A long, exposed helix offers no deep pocket, so a binder has to lie alongside it, covering nonpolar side chains while accommodating the polar and charged groups between them. The target here is a bacterial SlyX family protein, and the binder is a 94-residue minibinder with two helices.

Target sequence: MAGDNERSGERDEAQALQARVMELEIKASYTDDLLEQLNLTIYRQQQQIDRLLDELRDLRRRVPECGPAGGATHLRDELPPHY

Starting binder: DDDDDDDEEEEIFKKLRKKRKKRRKKEEKALAKLKERLKKQKEDFELLARLAAQGSNMSGDDAMSIGGKIASVIARVAITIFLIEKLMKRVSRR

Here is the predicted structure of the unmutated complex.
């Protein structure tokens, strides 16, 4: 059975196309890495924002309940653990 | 697939088109996820800044520690939002 390796000029162009594709894939990999890193960064930052929002809401709840207008209630007793 | 076209050059071209299509799809998916997260973070960032401004009257160790954390997070979030918006503009101009 005869082989089909008669197109050496087309192999050179195919190799040049493959080299160009590899170069484009390397550039695309940088973009993919940047997108993934930005997704991770924004995700981590969102967790920090959520924590800070919770902490600020807790502080605001304490201040209105224990503020100057409501000090007498705070001075009487500690709240039960599960209430 | 198309017809029984067996040219080696056309096979390579089909492979290149498939690889590009697959990579574009992956990029679009990552960008869509980033857009969704950016929208949420902008809303929560504005809420955080508003609550922090209201809490600037608080004093004590807890307020000082939280204020420092908020300032650090605000700066990093603003930079991240700016970078993401620049990247999205570049991609949408293609």
């Amino acid at each position: 059975m005869a082989g089909d390796n008669e197109r050496s000029g087309e192999r050179d162009e195919a190799q040049a196309l493959q080299a160009r594709v590899m170069e484009l894939e390397i550039k695309a990999s940088y973009t993919d890495d940047l997108l993934e890193q930005l997704n991770l960064t924004i995700y981590r930052q969102q967790q920090q924002i959520d924590r800070l929002l919770d902490e600020l809401r807790d502080l605001r709840r304490r201040v209105p309940e224990c503020g100057p207008a409501g000090g007498a209630t705070h001075l009487r007793d500690e709240l039960p653990p599960h209430y | 697939d198309d017809d029984d076209d067996d040219d080696e050059e056309e096979e390579i071209f089909k492979k290149l088109r498939k690889k590009r299509k697959k990579r574009r799809k992956k990029e679009e998916k990552a960008l869509a996820k980033l857009k969704e997260r950016l929208k949420k973070q902008k809303e929560d960032f504005e809420l955080l800044a508003r609550l922090a401004a209201q809490g600037s009257n608080m004093s004590g160790d807890d307020a000082m520690s939280i204020g420092g954390k908020i300032a650090s997070v605000i700066a990093r979030v603003a930079i991240t939002i700016f970078l993401i918006e620049k990247l999205m503009k570049r991609v949408s101009r293609r």

Every structure and binding outcome described here is computed, and none is measured. Each candidate is compared with the reference, the best design so far, and its replacements carry forward only if it becomes the new reference. Residues belong to the binder unless marked as the target's.

Problem: What are G55V, V73L and R94Q likely to do to binding?

Solution: Likely enhance it, making this the new reference. Gly55 has no side chain to offer, whereas Val55, on the first helix, rests against target Leu59 and Arg60. On the second helix, position 73 trades target Leu52 for Gln45, Gln48 and Ile49. Position 94 has no lasting contact either way, so added nonpolar packing plausibly explains the gain.

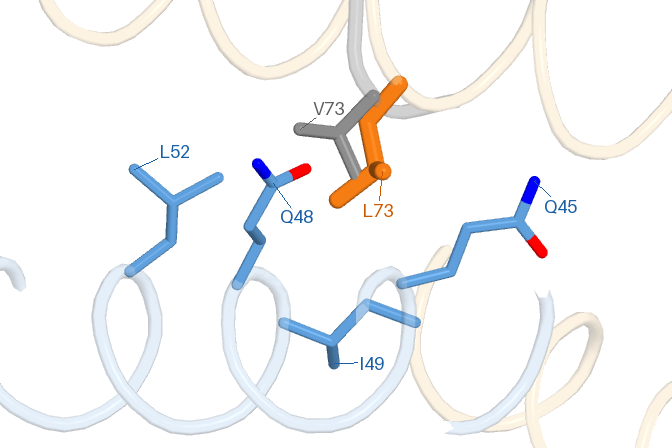
V73L, with the old side chain gray, the new one orange, and target Gln45, Gln48, Ile49 and Leu52 blue. These views use one predicted model apiece and draw its polar contacts as dashes; some don't hold up in repeat predictions, and the text doesn't count them.

Problem: If we make L16M, K19R, R20V and L34V, do we lose affinity?

Solution: Yes, predicted affinity falls. Met16 and Val20 add contacts, and Arg19 keeps the salt bridge to target Glu25. However, Leu34 nestles against target Leu38, Asn39 and Ile42, while the shorter valine hardly reaches the surface, a loss that may outweigh the additions.

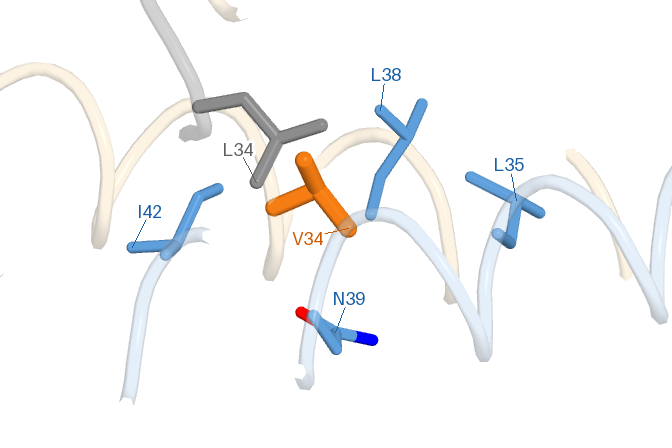
L34V beside target Leu35, Leu38, Asn39 and Ile42.

Problem: Is the candidate with L16R, L38F, L48F and L51M worth pursuing for binding?

Solution: No, it is predicted to bind far worse. These first-helix leucines cover target Val21, Ile42, Leu52, Leu53 and Leu56. Added charge and bulk may suit that nonpolar stripe poorly, but the candidate cannot be placed reliably, so its contacts are unknown.

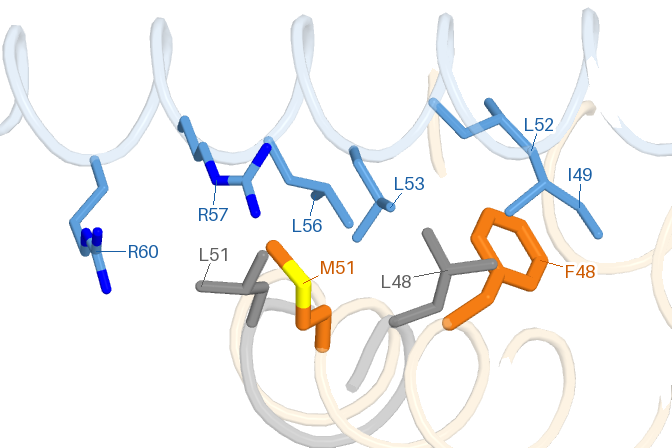
L48F and L51M, laid onto the reference pose, with target Ile49, Leu52, Leu53, Leu56, Arg57 and Arg60.

Problem: Would E27H and D62R disrupt binding to the target?

Solution: No, they enhance modelled binding, and both join the reference. Glu27 sits near the similarly charged target Asp32, whereas His27 hydrogen-bonds to it and still touches target Thr31 and Leu35. Asp62 only grazes target Leu59, while Arg62 lies against it and pairs with target Glu55, despite the target's own Arg62 nearby. Better charge matching at either site may be responsible.

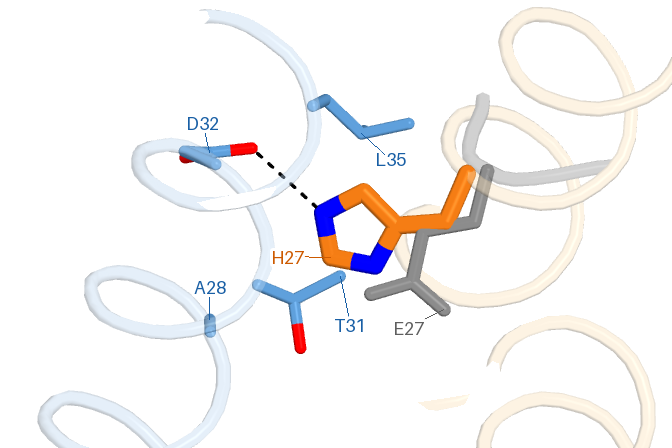
E27H with target Ala28, Thr31, Asp32 and Leu35.

Problem: Is the effect of R20Q, D44E, L47E and I84V on affinity enhancing, neutral or detrimental?

Solution: Enhancing, by prediction, so this becomes the reference. Glu47 retains leucine's contact with target Leu53 and adds a salt bridge to target Arg57. Gln20 removes a positive charge near target Arg20. Glu44 gains a hydrogen bond to target Gln46, though it approaches the acidic target Asp50, and Val84 still meets target Leu38. Any of the polar changes could contribute.

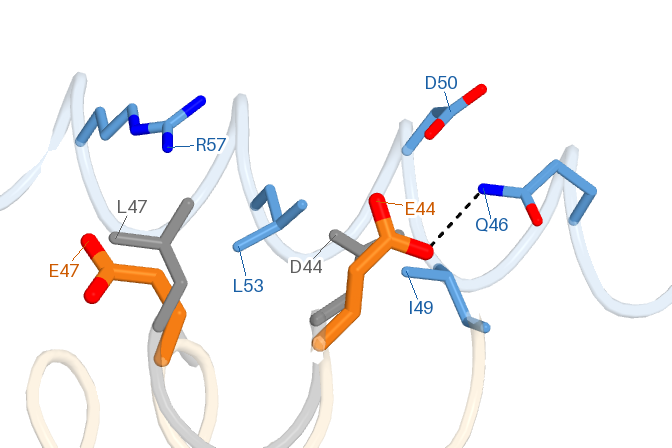
D44E and L47E with target Gln46, Ile49, Asp50, Leu53 and Arg57.

Problem: So if I introduce F45E and L87K, does binding go down?

Solution: No, it is expected to hold steady. Glu45 gives up phenylalanine's contact with target Ile49. Lys87 stays against target Leu34, as leucine does, and adds a hydrogen bond to target Thr31. These changes may cancel, or each may matter little.

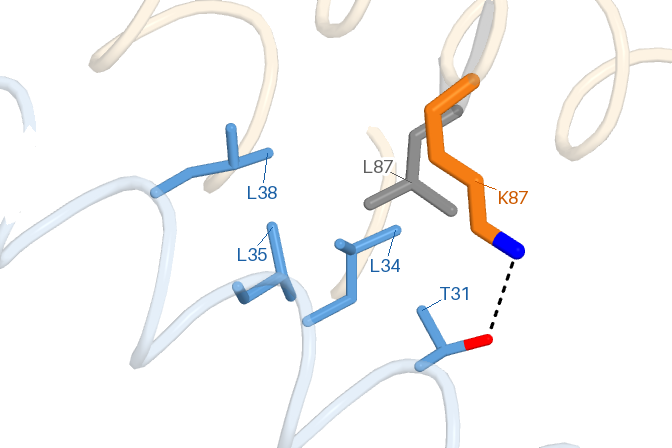
L87K near target Thr31, Leu34, Leu35 and Leu38.

Problem: What are K19M, R23H, K69P and R76I likely to do to binding?

Solution: Likely diminish it greatly. Lys19 and Arg23 both form salt bridges to target Glu25, which their replacements lose, and Ile76 lacks arginine's hydrogen bonds to target Gln45 and Gln48. Pro69 still touches target Leu52, but proline has no backbone NH and may distort the second helix.

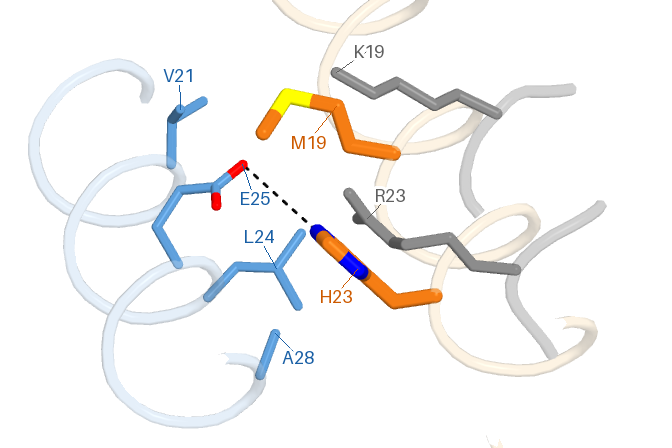
R23H and K19M with target Val21, Leu24, Glu25 and Ala28.

Problem: If we make L16V and R76S, do we lose affinity?

Solution: No, computed affinity is kept. Valine covers target Val21 as leucine does. Ser76 loses arginine's hydrogen bond to target Gln48 but bonds to target Gln45, suggesting that a small polar residue suffices here.

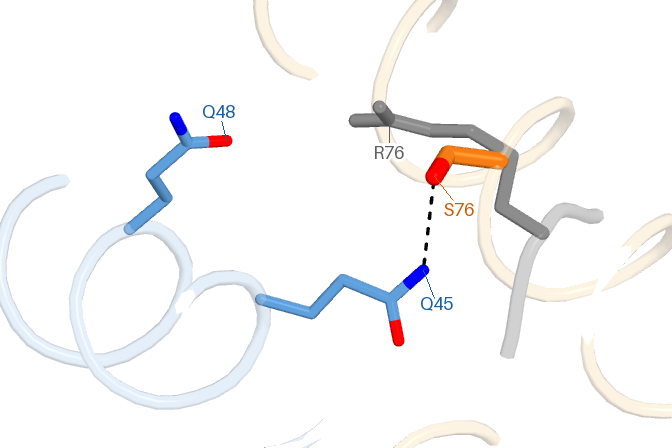
R76S beside target Gln45 and Gln48.

Problem: Is the candidate with K19Y, Q41S and L87F worth pursuing for binding?

Solution: No, its modelled binding is much weaker. Tyr19 loses the salt bridge to target Glu25, and Ser41 appears too short for glutamine's hydrogen bonds to the target's Ile42 backbone and Gln46. Phe87 spreads beyond target Leu34 onto neighbouring residues without rescuing the combination.

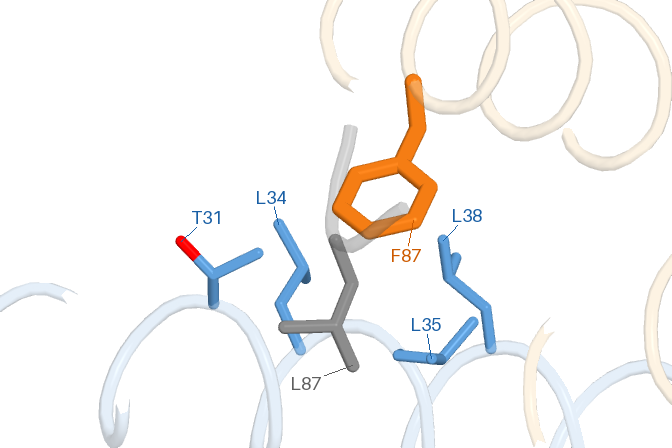
L87F, with the old binder laid onto the new pose, near target Thr31, Leu34, Leu35 and Leu38.

Problem: Would L16Y, E47K and I70V disrupt binding to the target?

Solution: Yes, predicted binding is severely disrupted. Reversing the charge at position 47 removes both the salt bridge to target Arg57 and the contact with target Leu53, a plausible cause. Tyr16 still meets target Val21, and position 70 only brushes the target in either form.

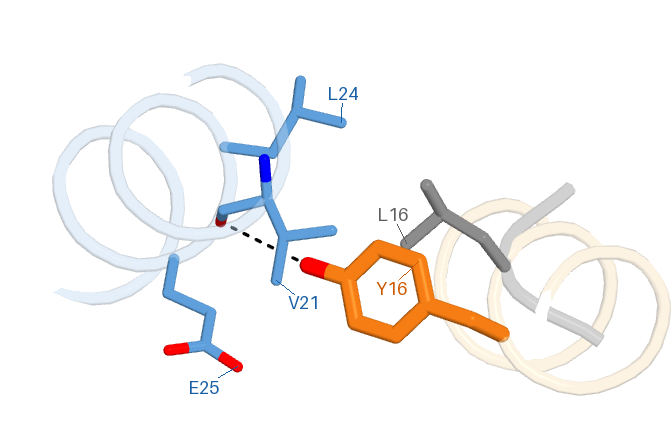
L16Y with target Val21, Leu24 and Glu25.

Problem: How would you classify the effect of D3E, Q54E and K69Q on affinity: enhancing, neutral or detrimental?

Solution: Neutral, as modelled. Position 3 makes no lasting contact, and Gln69 keeps lysine's place against target Leu52. Glu54 turns a hydrogen bond with target Arg60 into a salt bridge, perhaps gaining little because water competes for both charges.

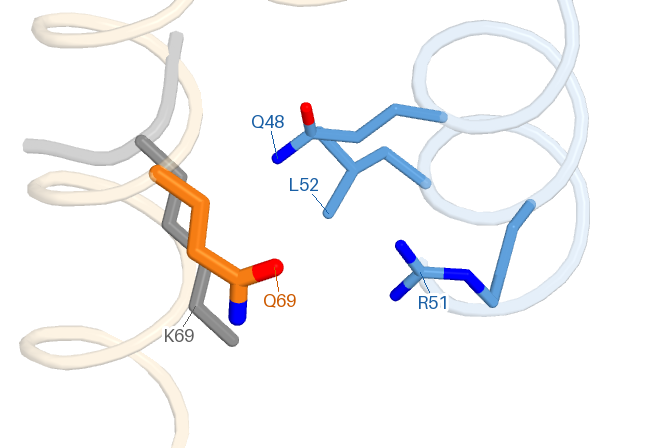
K69Q near target Gln48, Arg51 and Leu52.

Problem: If I introduce F13E and R93A, does binding go down?

Solution: No, computed binding holds steady. Position 13 exchanges nonpolar contact with target Leu17 for a salt bridge to target Arg20, apparently an even trade. Position 93 stays clear of the interface.

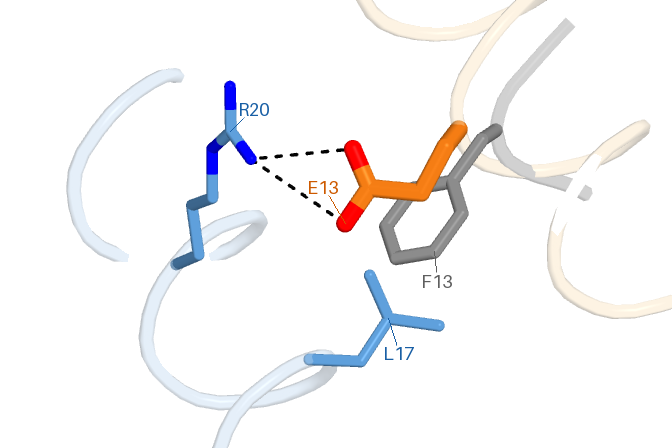
F13E beside target Leu17 and Arg20.

Problem: What are L51G and R76Y likely to do to binding?

Solution: Likely diminish it sharply. Leu51 lies across target Leu56, Arg57 and Arg60, whereas glycine scarcely covers this patch and may also loosen the helix. Tyr76 leans on target Gln45 without arginine's hydrogen bonds. Either loss could matter.

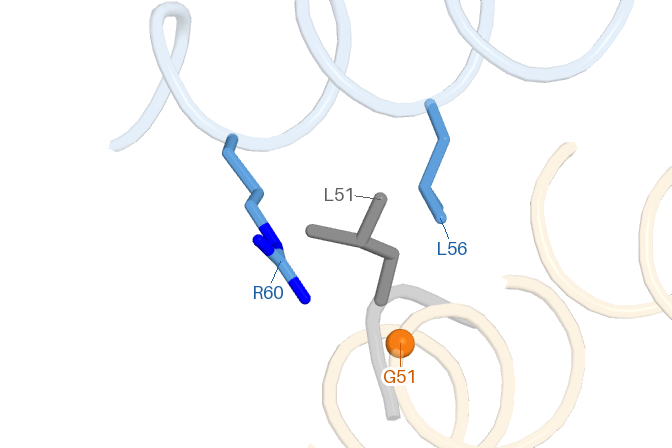
L51G, with the old binder laid onto the new pose, near target Leu56 and Arg60.

Problem: If we make Q54E, R62Q, K69Q and R76S, do we lose affinity?

Solution: No, predicted affinity is about the same. Gln62 forfeits the salt bridge to target Glu55, while Glu54 forms one with target Arg60. Gln69 and Ser76 hydrogen-bond to target Arg51 and Gln45, respectively. The new polar contacts may offset those lost.

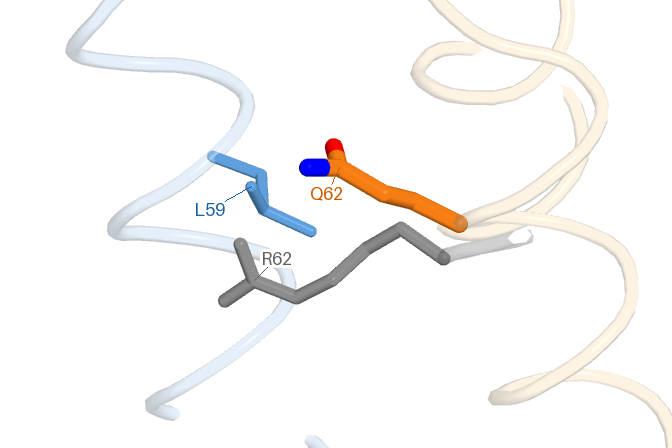
R62Q, with the old binder laid onto the new pose, beside target Leu59.

Problem: Is the candidate with L16V and R24K worth pursuing?

Solution: Not for binding, which is predicted to be essentially unchanged. Valine again preserves the contact with target Val21, and neither arginine nor lysine at position 24 engages the target steadily.

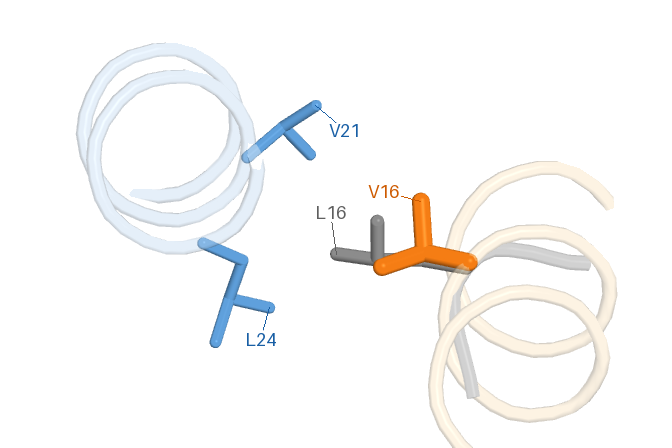
L16V, with the old binder laid onto the new pose, near target Val21 and Leu24.

Problem: Would K69Q and R90Y disrupt binding to the target?

Solution: No, modelled binding looks undisturbed. These second-helix positions keep their respective contacts with target Leu52 and Tyr30, which suggests that neither needs a positive charge.

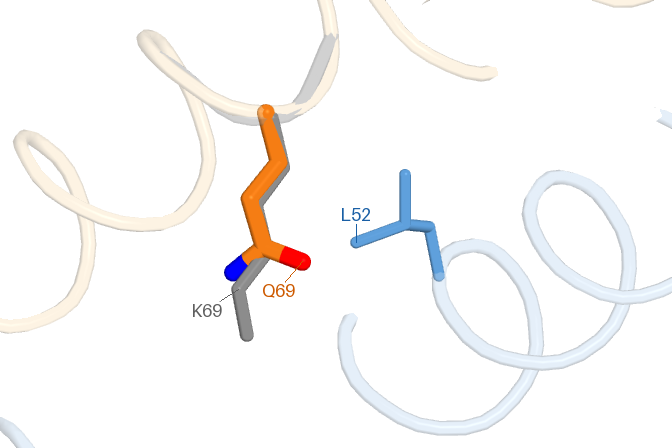
K69Q, with the old binder laid onto the new pose, beside target Leu52.

Problem: Is the effect of Q41L, L51N and I66F on affinity enhancing, neutral or detrimental?

Solution: Strongly detrimental, by prediction. No reliable arrangement emerges, so any explanation is tentative. Leucine cannot supply Gln41's side-chain hydrogen bonds, Asn51 puts a polar group where leucine covers target Leu56, and Phe66 adds bulk where isoleucine meets target Glu55 and Leu56.

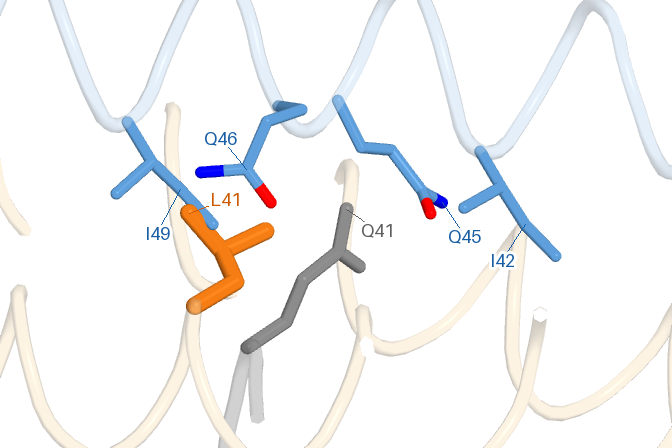
Q41L, laid onto the reference pose, with target Ile42, Gln45, Gln46 and Ile49.

Problem: So if I introduce H27L and E44H, does binding go down?

Solution: Yes, it is expected to drop steeply. Leu27 touches target Thr31 but loses histidine's other contacts, including the hydrogen bond to target Asp32. His44 stays on target Ile49, yet neither it nor Gln41 now bonds to target Gln46. Losing these polar anchors probably contributes.

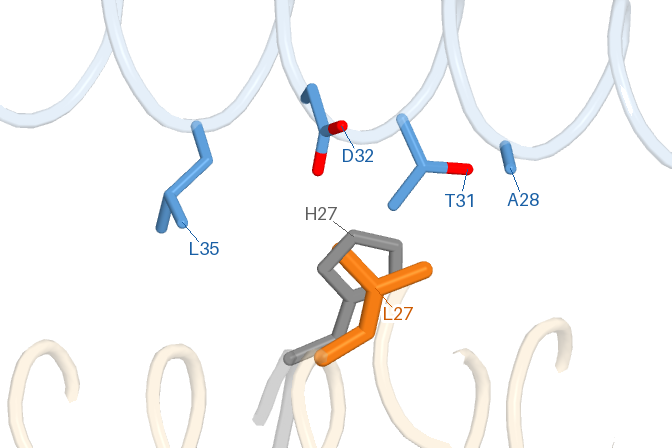
H27L with target Ala28, Thr31, Asp32 and Leu35.

Problem: What are L31V, K69Q and R90Y likely to do to binding?

Solution: Likely nothing. The shorter Val31 nearly loses touch with target Leu35, but Leu87 picks up that residue and Leu83 reaches target Leu38, possibly compensating. Gln69 and Tyr90 again keep the contacts with target Leu52 and Tyr30.

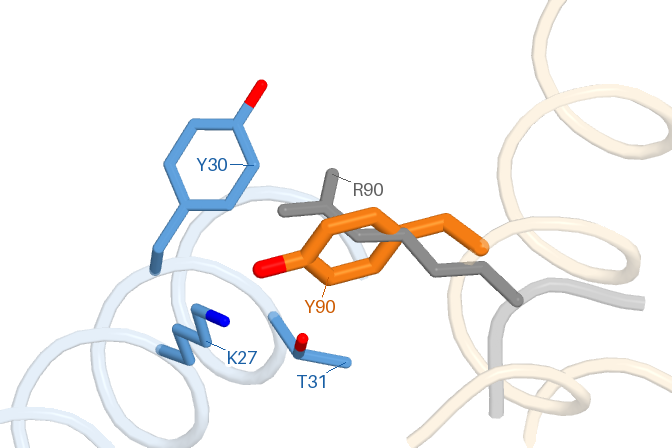
R90Y near target Lys27, Tyr30 and Thr31.

The best design overall is the fifth candidate, which carries R20Q, E27H, D44E, L47E, G55V, D62R, V73L, I84V and R94Q. It is predicted to bind far better than the starting binder, with a confidently modelled interface.

Final binder: DDDDDDDEEEEIFKKLRKKQKKRRKKHEKALAKLKERLKKQKEEFEELARLAAQVSNMSGDRAMSIGGKIASLIARVAITIFLVEKLMKRVSRQ

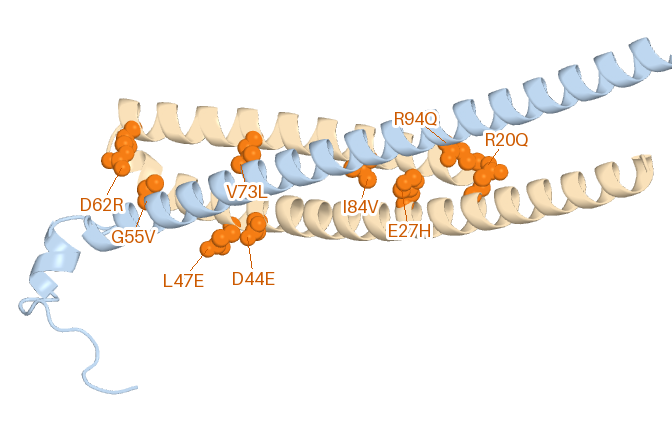
The final complex, with the target pale blue, the binder pale orange, and side chains that differ from the start as orange spheres.

The predictions favor continuous aliphatic cover along the target helix: Leu34 and Leu38 around target Ile42, Leu73 on target Ile49, and Leu48, Leu51 and Val55 over the target's leucines from Leu52 to Leu59. Alongside that stripe they favor matched polar partners, with Lys19 and Arg23 for target Glu25, His27 for target Asp32, Gln41 and Glu44 for target Gln46, and Glu47 for target Arg57. Because every candidate combines replacements, these individual preferences are inferences.

There appears to be latitude at positions 13, 54 and 90, and room for valine at 16, glutamine at 62 or 69, and serine at 76. The predictions argue against shrinking the leucines at 34 and 51, putting proline inside a helix, placing a positive charge at 47, or removing the salt bridges and hydrogen bonds made by positions 19, 23, 27, 41 and 44.